Researcher: The surface this 80-residue minibinder covers on a eukaryotic glutathione transferase is mostly loops and helices, with greasy side chains among polar ones.

The target sequence is: LTPYTQLTYFPIPGRAELIRLLLFIHDIPFKDERLTMEMFLRRKAEFPFEQMPTLTINGVEYAQSHCLARYVGKLTGMYPSDPLDALRVDEILAFEDDIVKTTIAAVYEKDAVRQKAMATELSQTTLPKLFGLLEKRIAMTKGVFVLGETMTITDIALYALMATFKSSRLAFLDTTFIDKCAHLRAIHDAVRDHPKVQS

The starting binder is: MELSKEEFVKEAKKFLKEKAGLTDADADLVVEKIQGQAETELAKFFKKALESYVENGSEEDAKEIDDLYSFFYAIIHFAR

The predicted pose of the binder on its target:
Amino acid sequence: LTPYTQLTYFPIPGRAELIRLLLFIHDIPFKDERLTMEMFLRRKAEFPFEQMPTLTINGVEYAQSHCLARYVGKLTGMYPSDPLDALRVDEILAFEDDIVKTTIAAVYEKDAVRQKAMATELSQTTLPKLFGLLEKRIAMTKGVFVLGETMTITDIALYALMATFKSSRLAFLDTTFIDKCAHLRAIHDAVRDHPKVQS
Amino acid sequence: MELSKEEFVKEAKKFLKEKAGLTDADADLVVEKIQGQAETELAKFFKKALESYVENGSEEDAKEIDDLYSFFYAIIHFAR
Repeated sequence: LTPYTQLTYFPIPGRAELIRLLLFIHDIPFKDERLTMEMFLRRKAEFPFEQMPTLTINGVEYAQSHCLARYVGKLTGMYPSDPLDALRVDEILAFEDDIVKTTIAAVYEKDAVRQKAMATELSQTTLPKLFGLLEKRIAMTKGVFVLGETMTITDIALYALMATFKSSRLAFLDTTFIDKCAHLRAIHDAVRDHPKVQS
Repeated sequence: MELSKEEFVKEAKKFLKEKAGLTDADADLVVEKIQGQAETELAKFFKKALESYVENGSEEDAKEIDDLYSFFYAIIHFAR
């Protein structure tokens, strides 16, 4: 029997996109609890680290989105059992976290002049370098996915990252540097075109 | 001009959905985040830019609104 599973997050992709996609692709039943901001703020102190998303499994609430994704990946065969393959998956997930952390640093800057300067630096130097390093790293593998012919949680994470940066929703940035990331774009398209993702 | 609280919510959500193309859920969360941070420089700049846009409809105001809302968008999507 599949354990009772509830995902708790906002009604947006955000930090839960990877987890929702994993559950959907593998037909894992789950309750998708969607909170408004008001509901989240009222309950904030009750969450493990005062953050979302969380995954409640048989009544116990767990947190940290990449840890949750690894759990679901292990259940579904989307996280490799081989230690070196797992290292390759985890390496990319950790670097994706670095990209996200670097991007949101400008968001928390309160001085408008410094914030704009940070956004310009992100657009012209920092993000092109980070995406370039990521692109170079994944280009070393023959096949469209990070591990080659087998899709893992890391390909879905890269899909979600690319979808956000392609969306034009980060208007404070010039994101045109992603046009040069052919392998990342190929991963995005391959995950997008997966029969379960298209539905 | 100056928008009432109710007019601000209506016009902000309208802009985000119709001009920026946000989903209802994203627009709701972005506007709620802006209102929760109403005392910050970003939120005040957003309100002023929106008020100017509602009055004049200029492309310059629309671009300013795009930049300003996208910081709040990034908060709700990346920081949790």

How should I read the comparisons?

Modeller: All structures and binding outcomes here are computed, with no experiment behind them. Each mutant is made from, and compared with, the best design so far, the working design.

Researcher: Would F78→E disrupt binding to the target?

Modeller: Yes, predicted binding is badly disrupted. F78, on the binder's fourth helix, nestles among the target's V100, T103, I104, T164, F165 and L170. With glutamate, no reliable pose emerges, probably because burying a charge in that largely hydrophobic pocket is costly.

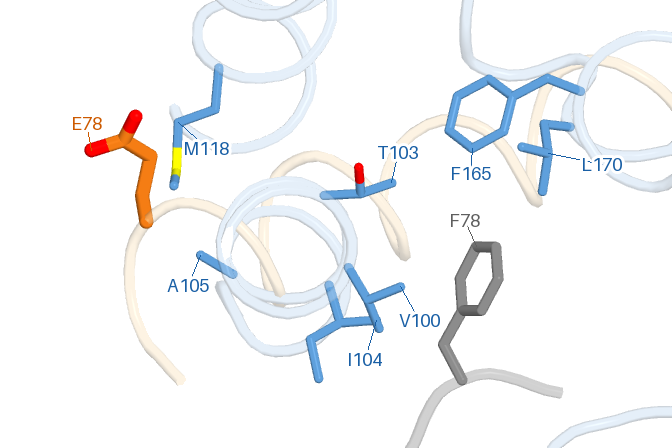
F78→E laid onto the working design's pose, with the old side chain gray, the new one orange, and target residues including V100, I104 and F165 blue. In every panel, a dashed line is a polar contact in that particular model; the text follows the consensus of the predictions, so the two can differ.

Researcher: Are S70→E, F78→I and R80→K together favourable or unfavourable?

Modeller: Strongly unfavourable in the prediction, with no dependable placement. S70, also on helix four, lies against the target's L170 and A171 and hydrogen-bonds to its F172 backbone, while the binder's terminal R80 only grazes the target. Glutamate may crowd that loop and isoleucine may underfill the pocket, but their effects aren't separated.

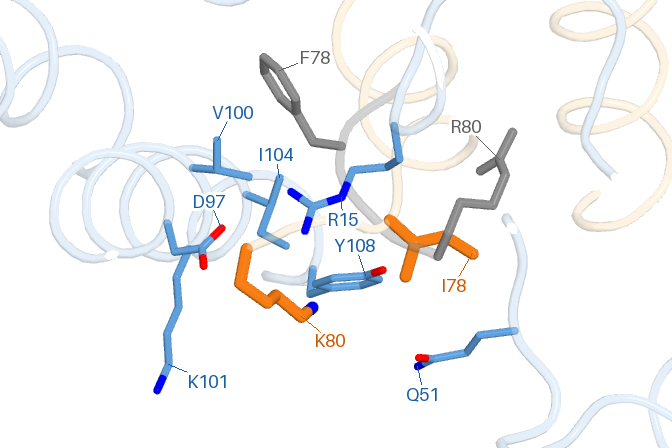
F78→I and R80→K laid onto the working design's pose, with target R15, Q51, V100 and I104.

Researcher: I'm curious whether L22→Q, I76→V and R80→K leave the target bound more firmly.

Modeller: No, less firmly, as modelled, and the pose is uncertain. L22, in a binder loop, rests on target R169, whereas I76 and R80 make only glancing contact. Losing the leucine's packing could matter, though no swap can be singled out.

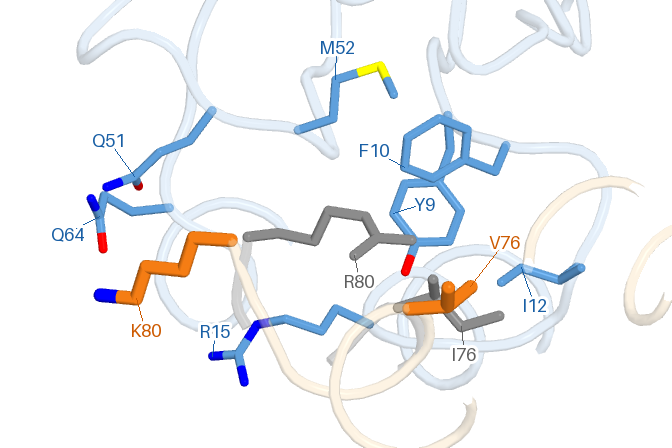
R80→K and I76→V, with target Y9, I12, R15 and Q51.

Researcher: Do F71→P, A79→L and R80→F make the binder stickier?

Modeller: No, it is predicted to be far less sticky, with no settled pose. F71 sits against the target's V107, Q115 and F172, while A79 just brushes target Y108. Proline removes the ring and tends to break helices, making it the likeliest culprit of the three.

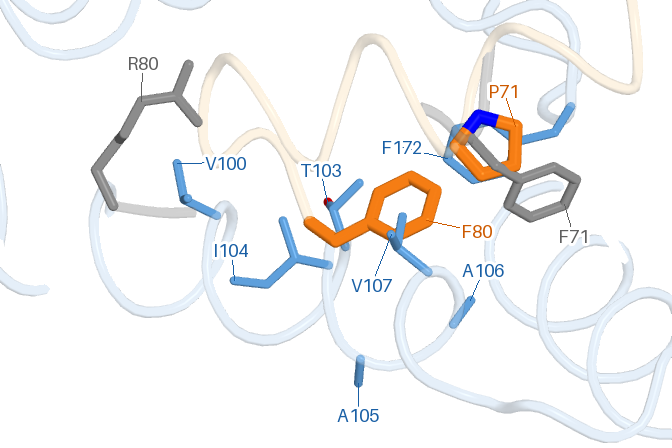
R80→F and F71→P laid onto the working design's pose, with target I104, V107 and F172.

Researcher: Would L22→W, H77→L and R80→W disrupt binding?

Modeller: Yes, computed binding weakens. In the working design, L22 meets target R169, and H77 on helix four meets the target loop at I12 and G14. The tryptophans may be too bulky, or leucine a poor substitute for histidine; without a trustworthy pose, the contacts can't say.

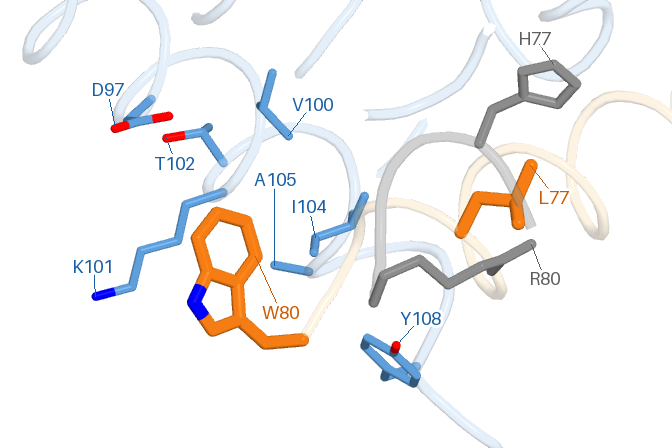
R80→W and H77→L laid onto the working design's pose, with target D97, V100, I104 and Y108.

Researcher: Tell me whether D67→Y is favourable or unfavourable.

Modeller: Strongly favourable for predicted binding, so this becomes the working design. The aspartate on helix four hardly reaches target A171 and F172, whereas tyrosine lies against F172. An aromatic ring probably suits that phenylalanine better than a short, charged side chain does.

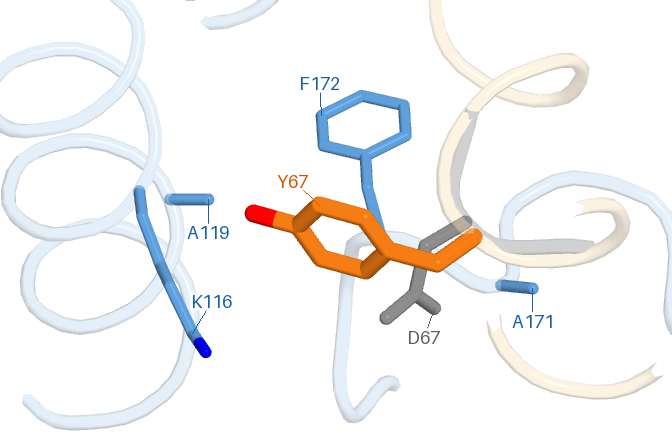
D67→Y, with target K116, A119, A171 and F172.

Researcher: Does S70→E alone leave the target bound more firmly?

Modeller: No, far less firmly, by prediction. The serine now hydrogen-bonds to the target backbone at A171 and F172, and the mutant has no convincing pose. Glutamate is longer and lacks the hydroxyl donor, so it probably can't tuck against that loop.

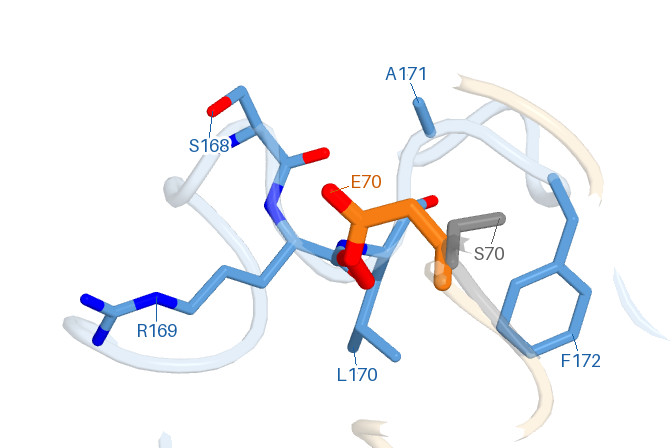
S70→E, with the target loop from S168 to F172.

Researcher: Does Y69→W make the binder stickier?

Modeller: No, much less sticky, as modelled. Y69 on helix four only skims target S168 and R169. Tryptophan presses on R169, which gains a salt bridge to binder D26 but loses its hydrogen bonds to the binder backbone at A20 and G21. Binder L29 also trades target I12 for P11. The rearrangement may cost more than the new contacts return.

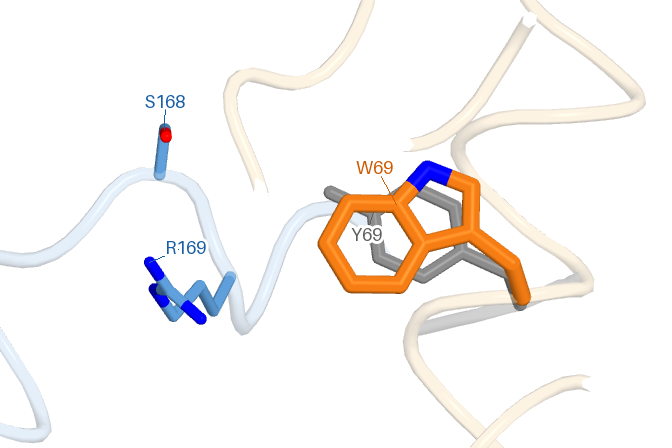
Y69→W, with target S168 and R169.

Researcher: Would L29→N, D66→M and S70→W disrupt binding?

Modeller: Yes, severe disruption is predicted, with no credible pose. L29, on helix two, covers the target's F10, I12 and M37, while D66 scarcely meets target A171. Asparagine seems too polar for that greasy patch and tryptophan too large for the serine's place, and either could explain it.

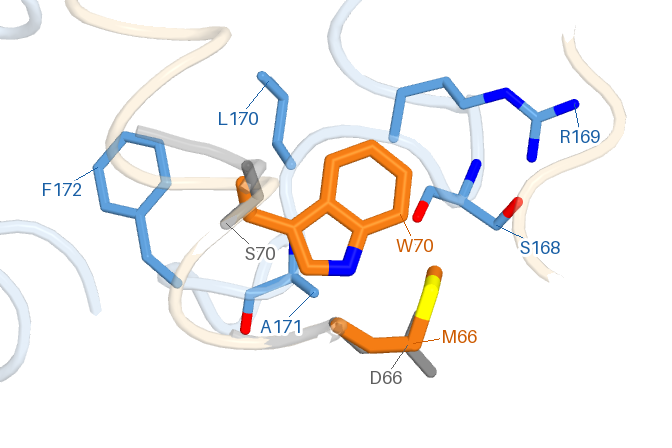
S70→W and D66→M laid onto the working design's pose, with target S168 to F172.

Researcher: Is F71→L favourable or unfavourable?

Modeller: Favourable for predicted binding, and it joins Y67 in the working design. Leucine keeps the contacts with target V107, Q115 and F172. A helical turn away, binder Y67 now leans on target Q115 and K116 and hydrogen-bonds to Q115. The smaller side chain may give the tyrosine room to settle.

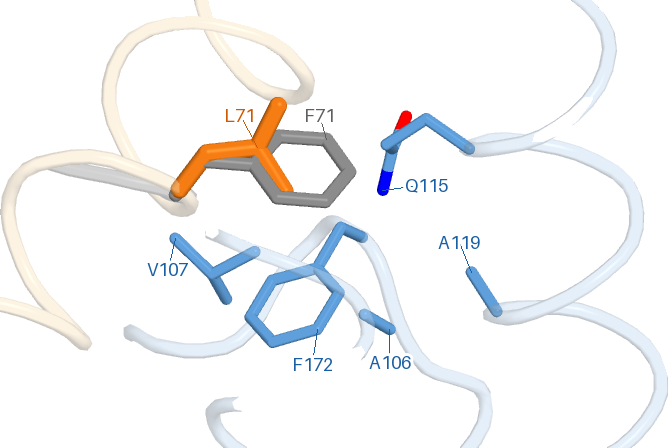
F71→L, with target V107, Q115 and F172.

Researcher: I wonder whether R80→F alone leaves the target bound more firmly.

Modeller: No, about as firmly in the prediction, so the arginine stays. In this working design, R80 touches target Q51 and forms a salt bridge with D97, but sits near the target's like-charged R15. Phenylalanine instead meets target F10 and F40, and its backbone hydrogen-bonds to Y9. The gains and losses plausibly cancel.

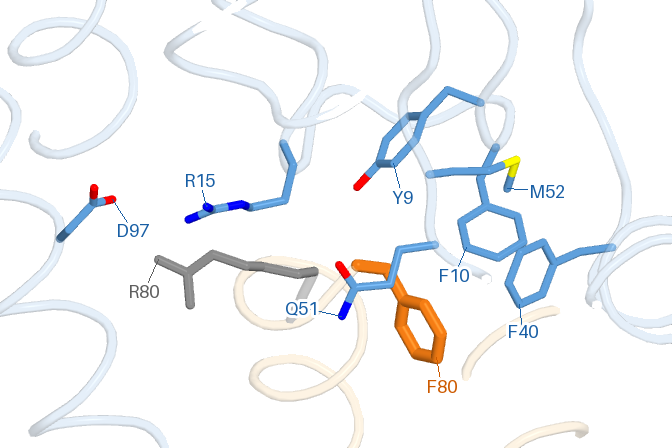
R80→F, with target Y9, F10, R15, F40 and D97.

Researcher: Do D26→E, F45→R and R80→F make the binder stickier?

Modeller: Yes, it is predicted to be stickier, and all three enter the working design. On helix two, D26 only brushes target I12, while the longer glutamate rests on it and forms a salt bridge with target R169. On helix three, R45 largely gives up the phenylalanine's contact with target A112. F80 covers target F10, M37 and F40, and binder I76 joins it on F10 and M37. Since R80→F alone looks neutral, the salt bridge is an appealing explanation, but neither D26→E nor F45→R is isolated.

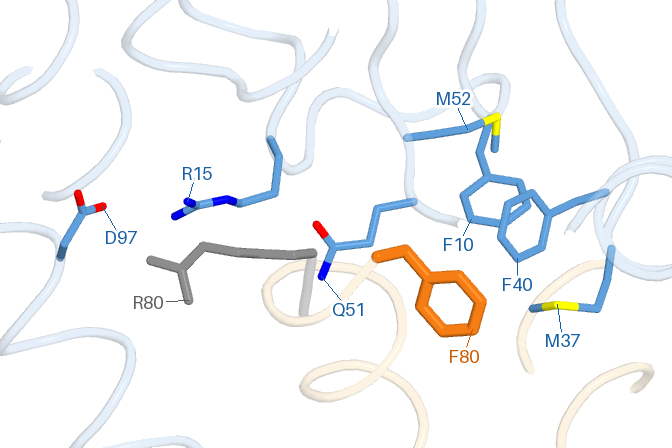
R80→F within the triple mutant, with target F10, M37 and F40.

Researcher: Would S70→D disrupt binding?

Modeller: Yes, modelled binding falls sharply. Aspartate still meets the target loop and hydrogen-bonds to its A171 backbone, but the bond to F172 disappears, as does the one from binder Y69 to target S168. As with glutamate, a carboxylate seems a poor replacement for a small, neutral hydroxyl here.

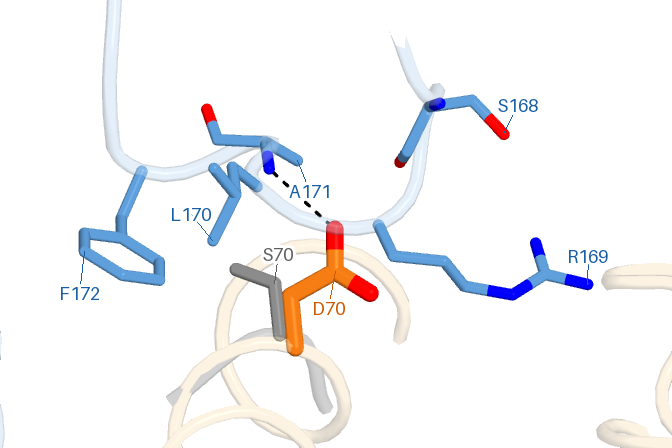
S70→D, with target R169, L170, A171 and F172.

Researcher: Are E26→R, L29→A and A79→G favourable or unfavourable?

Modeller: Very unfavourable, as computed, with no clear pose. Arginine puts a positive charge where E26 pairs with target R169, and alanine removes most of the side chain covering target F10, I12 and M37. A79 makes little contact, but glycine could loosen its helix. Any of these may contribute.

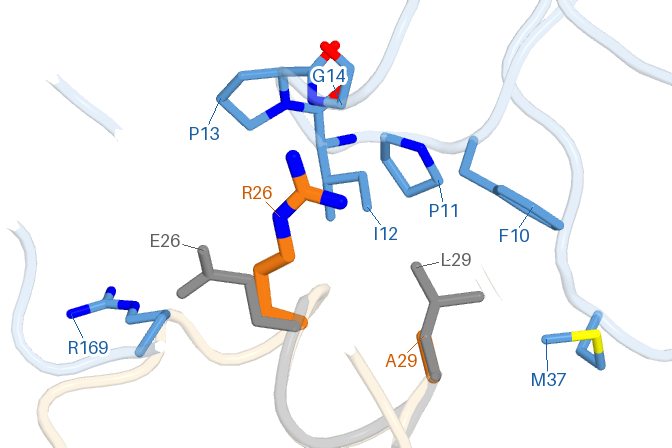
L29→A and E26→R laid onto the working design's pose, with target F10, I12, M37 and R169.

Researcher: Does F80→A leave the target bound more firmly?

Modeller: No, predicted binding is about as firm, so F80 stays. Alanine keeps target F10 and loses M37 and F40, while gaining a backbone-to-backbone hydrogen bond with target M52. Binder E26 also slips off target I12. A large terminal side chain appears dispensable.

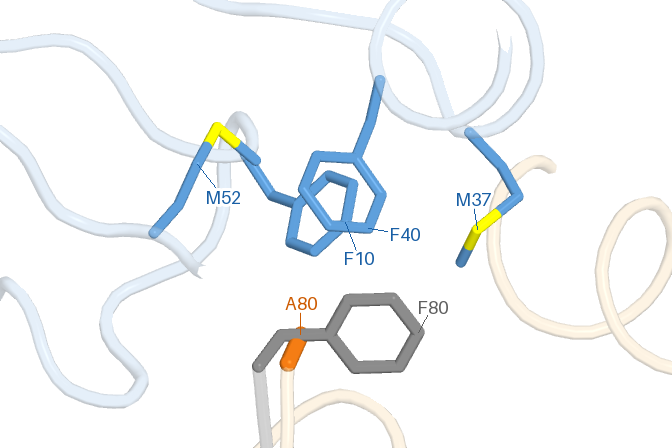
F80→A, with target F10, M37, F40 and M52.

Researcher: Which design comes out best overall?

Modeller: The one carrying D26→E, F45→R, D67→Y, F71→L and R80→F. It is predicted to bind far better than the start, with a confidently modelled interface.

Its sequence is: MELSKEEFVKEAKKFLKEKAGLTDAEADLVVEKIQGQAETELAKRFKKALESYVENGSEEDAKEIDYLYSLFYAIIHFAF

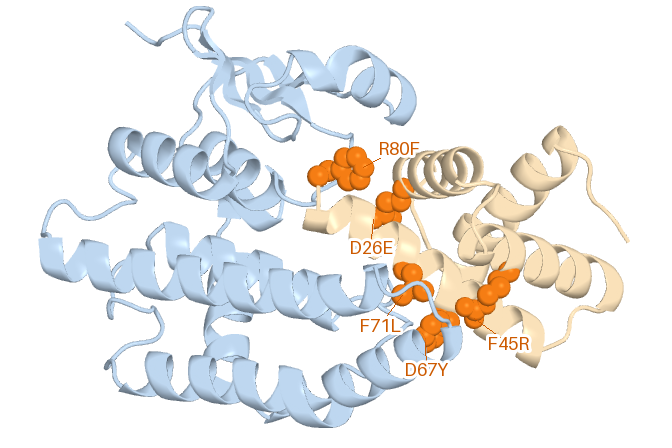
The whole final complex, with the target pale blue, the binder pale orange, and side chains that differ from the start as orange spheres.

Researcher: What does this target want from a binder?

Modeller: The predictions favour an interface carried mainly by the binder's fourth helix: tyrosine at 67 against target F172, serine at 70 bonding to the target loop's backbone, leucine rather than phenylalanine at 71, and phenylalanine at 78 in the pocket by target V100 and F165. On helix two, they lean towards leucine at 29 over the greasy patch and glutamate at 26 beside target R169, though that evidence comes only from combined swaps. Binder position 80 is tolerant, with arginine, phenylalanine and alanine looking similar.

They argue against acidic side chains at binder positions 70 and 78, tryptophan at 69, and probably proline at 71. An added contact is worth judging by what it displaces, especially around target R169.